# Reading a nanobody interface on a helix-turn-helix protein

A glutamate projects from a helix of our target, a helix-turn-helix protein, offering a binder both a negative charge and a short hydrocarbon stem to lean against. How should a nanobody approach it? Every structure and binding effect described here is computed rather than measured.

The target: MSNVSRIHSNKTPQRIHYIPEWAETRHLKQVNIVEELNVDKGLVSKWFKGTLPKPEYLEKLAALFGTDVQGLFREPHDDWLAKFFRDKTEEQKDRAISMLKLFFDQQGNGTGTDGK

The starting nanobody: QVQLVESGGGLVQPGGSLRLSCAASGFAFLAYNMNWVRQPPGKGLEWVSGIRALEGITTYADSVEGRFTIIRDNDKKMVYLQMTSLKTEDTAVYYCAKDKEPYSDGPFSLSNIDSEGQGTQVTVSS

Computed backbone of the complex, before any changes:
Amino acid sequence: MSNVSRIHSNKTPQRIHYIPEWAETRHLKQVNIVEELNVDKGLVSKWFKGTLPKPEYLEKLAALFGTDVQGLFREPHDDWLAKFFRDKTEEQKDRAISMLKLFFDQQGNGTGTDGK
Amino acid sequence: QVQLVESGGGLVQPGGSLRLSCAASGFAFLAYNMNWVRQPPGKGLEWVSGIRALEGITTYADSVEGRFTIIRDNDKKMVYLQMTSLKTEDTAVYYCAKDKEPYSDGPFSLSNIDSEGQGTQVTVSS
């Protein structure tokens, strides 16, 4: 007897957001989120287990964590870097990147020669 | 819309006490440092005290340290200023104020404030 009909299991999709990590970084417990957003605690629990919040809650969570909606999908320390550069011009970003490339090239580029 | 509503001001004798209250709404209160600033008669704004979002660390102007206590109640979205040992020099309109950036870790400064309420008058007089 074949169990082919069971290949469509009802698994929760893998979590793609970093809401639990943001809460930890901000020292916020689920109860703080429940109270600040005025939402059901069961809904918040589902978010922490991987459920994707609706867009209106993503905006409220982003505001609560001091980031934007895109930041909810990055590790908190990665978002810090993005925010650091948010108010920089493209010229300033390019200069900063060039400085970093030169710094790391000095550290790691001393053993190789261009064979061309 | 950000709303900050101060209350609790009044007339008090030197050496007296008052507690100012600030009701906050329209923004993610937990995420912001909160401040009290004051404007003495005929003078500009003067920063009084601040309380940080994350750790709740409090900071005070030298002129009020030891006499004033800033408190936040995150559940009620309230900020308080408990004032004791009041002096005539403390006479001013007191404003509750929100920092412009969430989770700021820089020094407290008037230049970092983007919103304040309409204020509450404190008068310390014999």

Numbering runs sequentially along each chain, without an antibody scheme. That glutamate is target E36. It forms a backbone hydrogen bond with binder F29 and a salt bridge with binder K77, while binder L30 rests against it and target L64. In the nanobody's second binding loop, L54 meets target R26. In its third, P102 touches target G66, and Y103 lies against target R26, F65 and G66, hydrogen-bonding to the backbone of L64.

## 1. L30P and L54Q

Are L30P and L54Q together favourable for binding? Unfavourable, the prediction says.

The binder's leucines supplied nonpolar contact, L30 with target E36 and L64, and L54 with target R26. Proline constrains the backbone and glutamine is polar, so either might disturb that fit, but the variant cannot be placed reliably.

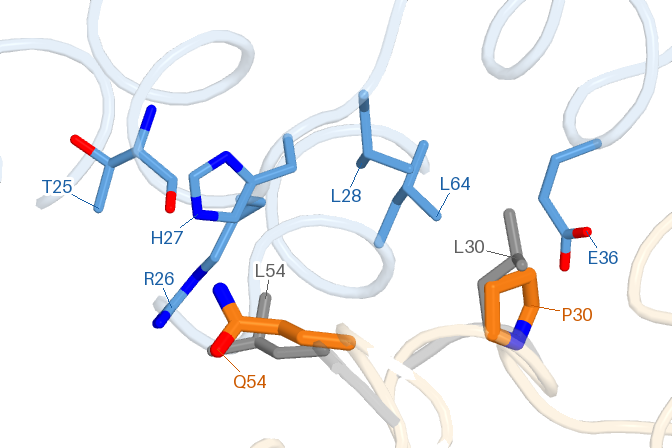
L30P and L54Q overlaid on the earlier pose near target R26, E36 and L64, with old side chains gray, new ones orange and target residues blue. In every panel, a dashed line is a polar contact in that particular model; only those that persist from model to model count as bonds in the text.

## 2. L54F and Y103R

If we make L54F and Y103R, do we lose affinity? Yes, predicted affinity falls.

Both original residues touched target R26. Arginine at binder position 103 would bring like charges together, a plausible penalty, though we have no dependable pose and cannot separate it from the bulkier phenylalanine.

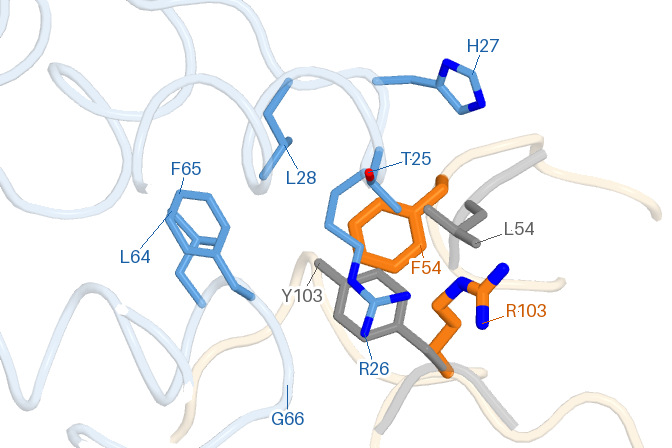
L54F and Y103R on the earlier pose, beside target R26 and F65.

## 3. A28N and Y103D

What is your best estimate for A28N with Y103D: stronger, weaker or preserved binding? Weaker, by computation.

Binder A28 only grazed target E36, A63 and L64, whereas Y103 supplied a broad ring and a hydrogen bond. Aspartate is probably too short to replace them, although the new contacts are unresolved.

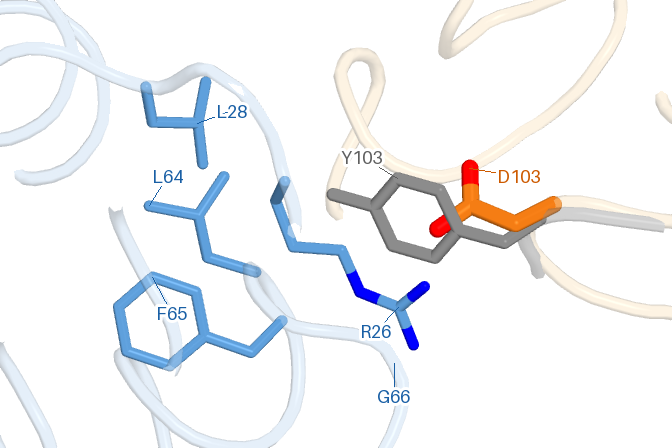
Y103D on the earlier pose, among target R26, L64, F65 and G66.

## 4. F29V and L54F

Should F29V with L54F be avoided? Yes, modelled binding drops.

Binder F29 made a backbone hydrogen bond with target E36. Valine could keep such a bond, but may support the loop differently, while phenylalanine at binder position 54 may crowd target R26. Without a trustworthy pose, both remain guesses.

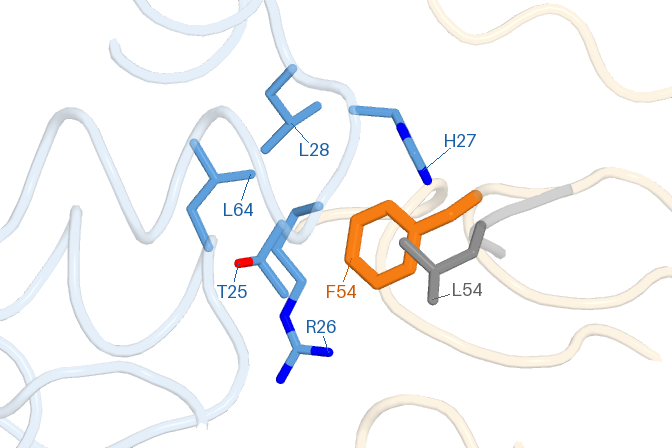
L54F on the earlier pose, near target R26, H27 and L28.

## 5. F29N, L30F and Y103W

Does the F29N, L30F and Y103W variant show enhanced affinity over the working design? No, predicted affinity is diminished.

These swaps alter the contacts with target E36 and those around target R26 and F65 at once. No convincing arrangement emerges, so we cannot assign blame to any one.

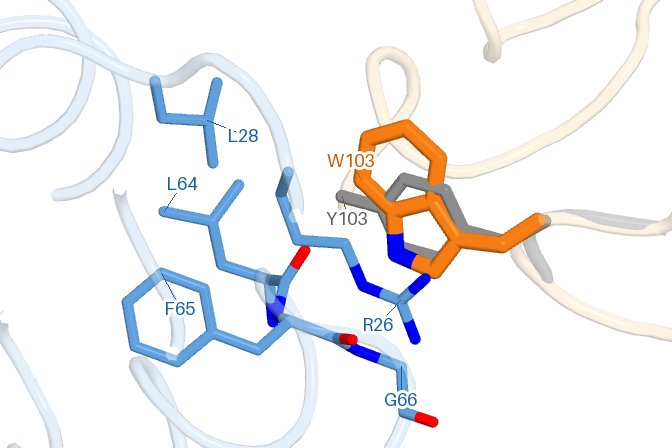
Y103W on the earlier pose, near target R26, L28 and F65.

## 6. L54K and Y103H

Do L54K and Y103H weaken binding? Yes, they are predicted to.

Lysine puts a positive charge where leucine touched target R26, and histidine may fall short of the target L64 backbone that tyrosine reached. The variant's placement is too uncertain to check either idea.

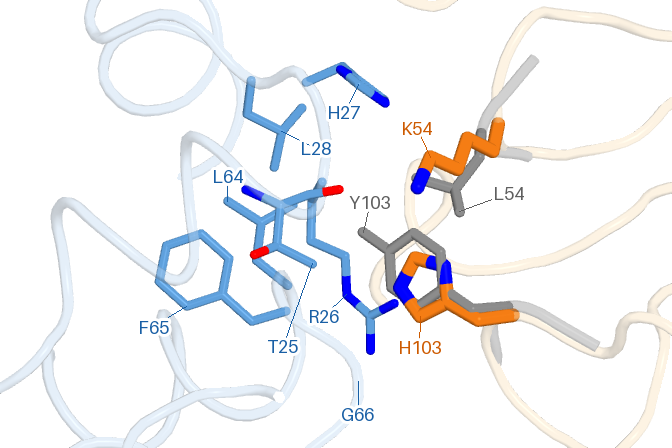
L54K and Y103H on the earlier pose, around target R26 and L64.

## 7. L30R, L54T and E55G

Is the combination L30R, L54T and E55G favourable or unfavourable? Neither; it looks neutral in the prediction.

Binder R30 lies along target L28, N32 and E36, forming a salt bridge with the last. Binder T54 touches target H27 instead of R26, and position 55 has no lasting contact either way. However, binder F29 loses its hydrogen bond to target E36, and K77 its salt bridge, so gains and losses may cancel. We keep the starting design.

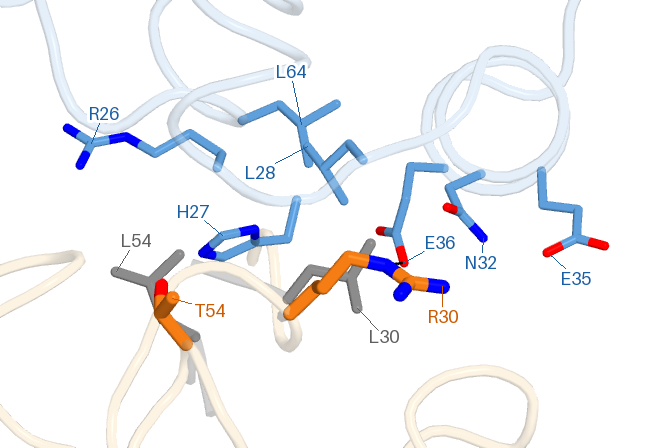
L30R and L54T with target H27, L28, N32 and E36.

## 8. A31Y and Y103D

Do we give up affinity by making A31Y and Y103D? Yes, computed affinity falls.

Binder A31 only brushed target A63 and L64, where tyrosine may not fit. Aspartate again removes the ring at binder position 103, and again no reliable pose results, hinting that the ring matters.

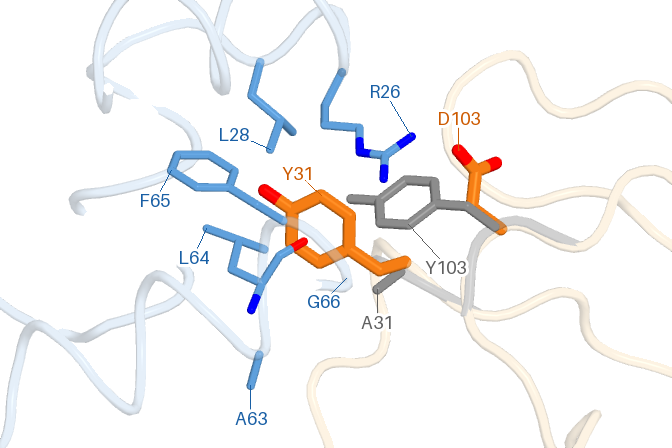
A31Y and Y103D on the earlier pose, near target A63, L64 and F65.

## 9. A28L and A31G

Would you expect A28L with A31G to strengthen, weaken or preserve binding? They weaken it, by this estimate.

Both binder alanines skimmed target A63 and L64. Leucine demands more room and glycine loosens the backbone, which might explain why the variant finds no clear pose. The starting sequence remains our working design.

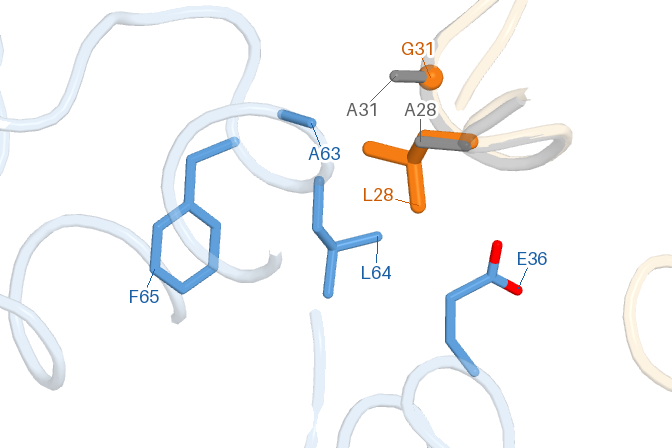
A28L and A31G on the earlier pose, beside target E36, A63 and L64.

## 10. Y103W and S104N

Should we steer clear of Y103W with S104N? No, the pair boosts predicted binding, and we carry both forward.

Binder W103 keeps the hydrogen bond to the target L64 backbone and the contact with R26, while trading F65 and G66 for L28. Tryptophan seems suited here, combining a broad nonpolar face with a hydrogen-bond donor. Binder position 104 stays out of steady contact, but we cannot exclude an indirect contribution.

Elsewhere, binder A31 settles against target L64, and binder L30 and K77 gain backbone hydrogen bonds with target E36, although K77 loses its salt bridge. Tryptophan also appeared in step 5, so its companions evidently matter.

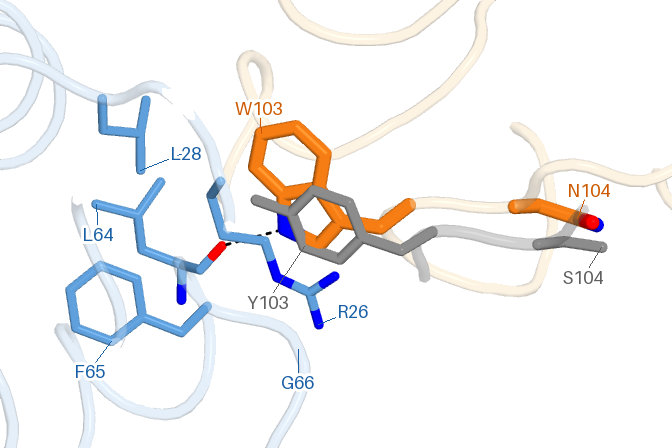
Y103W and S104N with target R26, L28 and L64.

## 11. L30P and N112G

Do L30P and N112G enhance affinity over this new working design? No, predicted affinity is greatly diminished.

Binder L30 had come to touch target L28, N32, E36 and L64, with a backbone hydrogen bond to E36. Proline has less reach and no amide hydrogen to donate. Binder N112 had no steady target contact, though glycine might loosen its loop. No credible pose settles the matter.

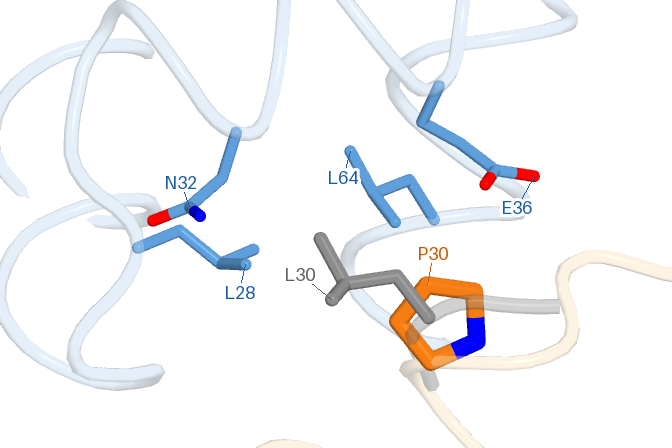
L30P with target L28, N32, E36 and L64.

## 12. L30P and L54Q

With W103 and N104 now in the binder, do L30P and L54Q weaken binding? Yes, in the prediction they do.

Binder P30 retains only target L28, and Q54 loses leucine's contacts with target H27 and L28. The pose shifts: binder A28 meets target N32 and E36, gaining a backbone hydrogen bond with E36, while binder F29 loses its own and A31 leaves target L64. The new contacts apparently do not repay the losses.

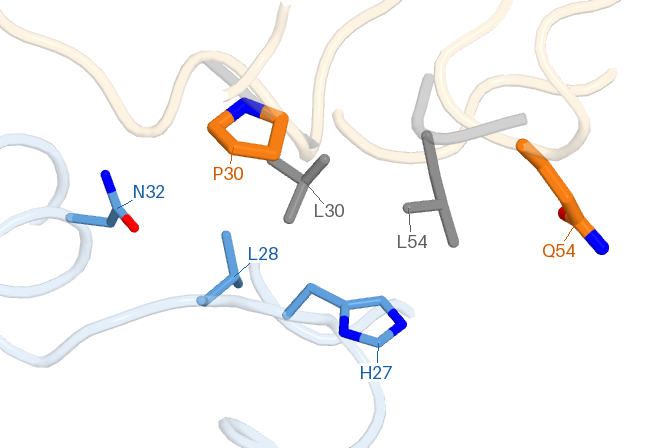
L30P and L54Q near target H27, L28 and N32, with the old binder laid onto the new pose.

## 13. A31S and E55S

Is A31S with E55S favourable for binding? It is strongly unfavourable, as modelled.

Binder A31 rested on target L64, a greasy neighbour that may suit a methyl better than serine's hydroxyl. Binder E55 had no persistent contact. With the variant's position unresolved, contacts do not explain so large a drop.

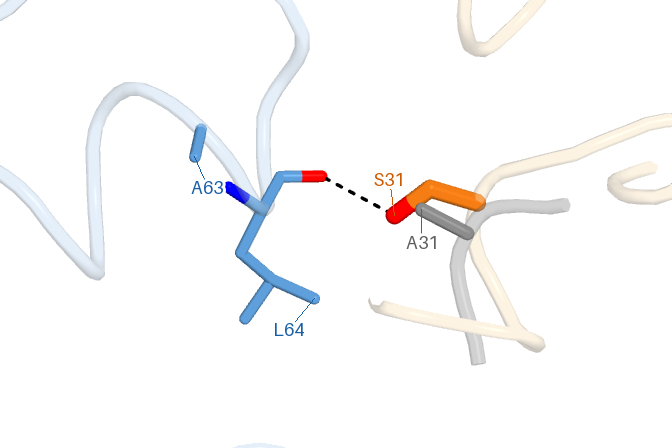
A31S beside target A63 and L64.

## 14. L30P, L54Q and D114E

If we make L30P, L54Q and D114E, do we lose affinity? No, we are predicted to gain it, and all three join the working design.

Binder P30 sits against target L28 and N32, giving up E36 and L64. Binder Q54 leaves target L28 but touches H27, and its amide hydrogen-bonds to the backbone of R26 and H27. As in step 12, the pose shifts, binder A28 takes over from F29 at target E36, and binder D75 moves away from the like charge of target E35.

Only D114E separates this variant from step 12, yet neither residue at that position steadily touches the target. Its effect is presumably indirect.

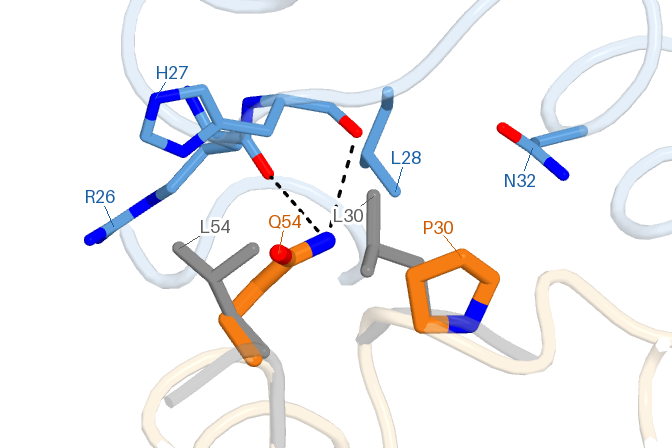
L30P and L54Q near target R26, H27, L28 and N32, with the old binder laid onto the new pose.

## 15. A28D, P30R and E55D

What would you estimate for A28D, P30R and E55D together? They greatly weaken binding, by this calculation.

Binder A28 now nestles against target N32, E36 and L64, so aspartate would probably meet repulsion from E36. Arginine replaces the compact proline against target L28 and N32, while binder E55 had no steady contact to lose. We have no reliable pose to separate these effects.

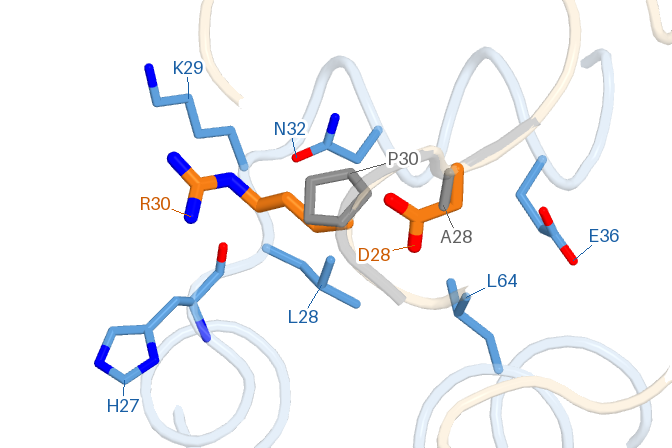
A28D and P30R on the earlier pose, near target L28, N32 and E36.

## 16. E55D and S111D

Should E55D with S111D be avoided? No, expected binding rises, and we keep both swaps.

Neither binder position holds a steady target contact before or after, and binder Q54 stops resting against target H27. The added negative charge might complement the target's basic residues at a distance, but direct contacts do not explain the gain.

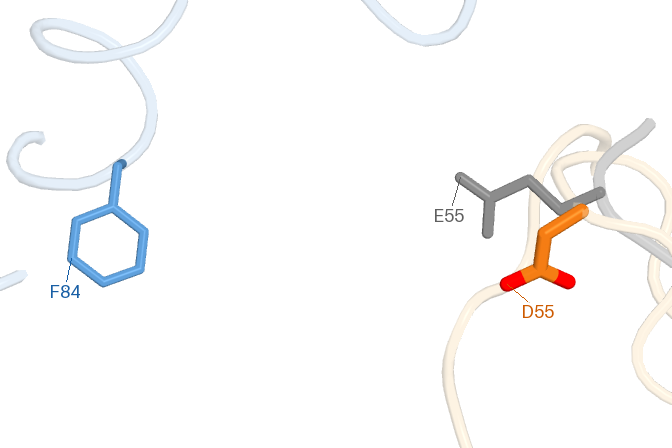
E55D with target F84.

## 17. G26I and W103L

Does the G26I and W103L variant show enhanced affinity over the working design? No, predicted affinity is sharply diminished.

Binder G26 made a backbone hydrogen bond with target E35, which isoleucine merely grazes. Binder L103 still touches target R26 and F65, but loses L28 and the hydrogen bond to the L64 backbone, for which its side chain has no donor. Binder A31 gains contact with target L28, and Q54 bonds to the target R26 backbone, apparently without compensating. Either swap could be responsible.

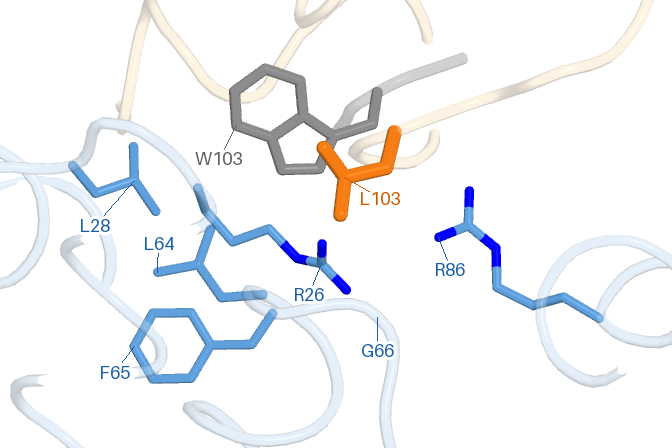
W103L among target R26, L28, L64 and F65.

## What does this target want?

The best design comes from step 16 and carries L30P, L54Q, E55D, Y103W, S104N, S111D and D114E. It is predicted to bind far better than the start, with moderate confidence in its interface.

Its sequence: QVQLVESGGGLVQPGGSLRLSCAASGFAFPAYNMNWVRQPPGKGLEWVSGIRAQDGITTYADSVEGRFTIIRDNDKKMVYLQMTSLKTEDTAVYYCAKDKEPWNDGPFSLDNIESEGQGTQVTVSS

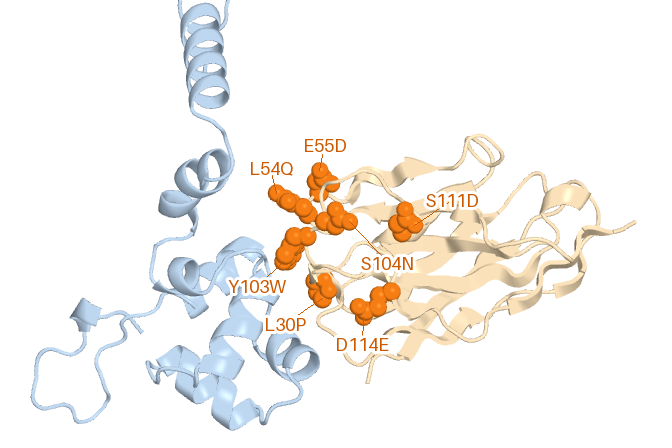
The final complex, with the target pale blue, the binder pale orange and side chains that differ from the start as orange spheres.

The predictions favor a large aromatic hydrogen-bond donor at binder position 103. Tryptophan there covers target R26, L28 and F65 and bonds to the backbone of L64, against which binder P102 also rests. Variants with charged or smaller residues at 103 all fared worse, always alongside other swaps.

In the first loop, they favor compact residues in the final pose. Binder G26 and A28 make backbone hydrogen bonds with target E35 and E36 respectively, P30 meets target L28 and N32, and Y32 hydrogen-bonds to target E36. In the framework, binder D75 pairs with target K29, and binder K77 with target E35.

They argue against bulk at binder positions 26 and 28, acid at 28, and replacing A31, though none was tested alone. Context matters as well: P30 and Q54 improved predicted binding only in the company of E114, a binder residue with no steady target contact.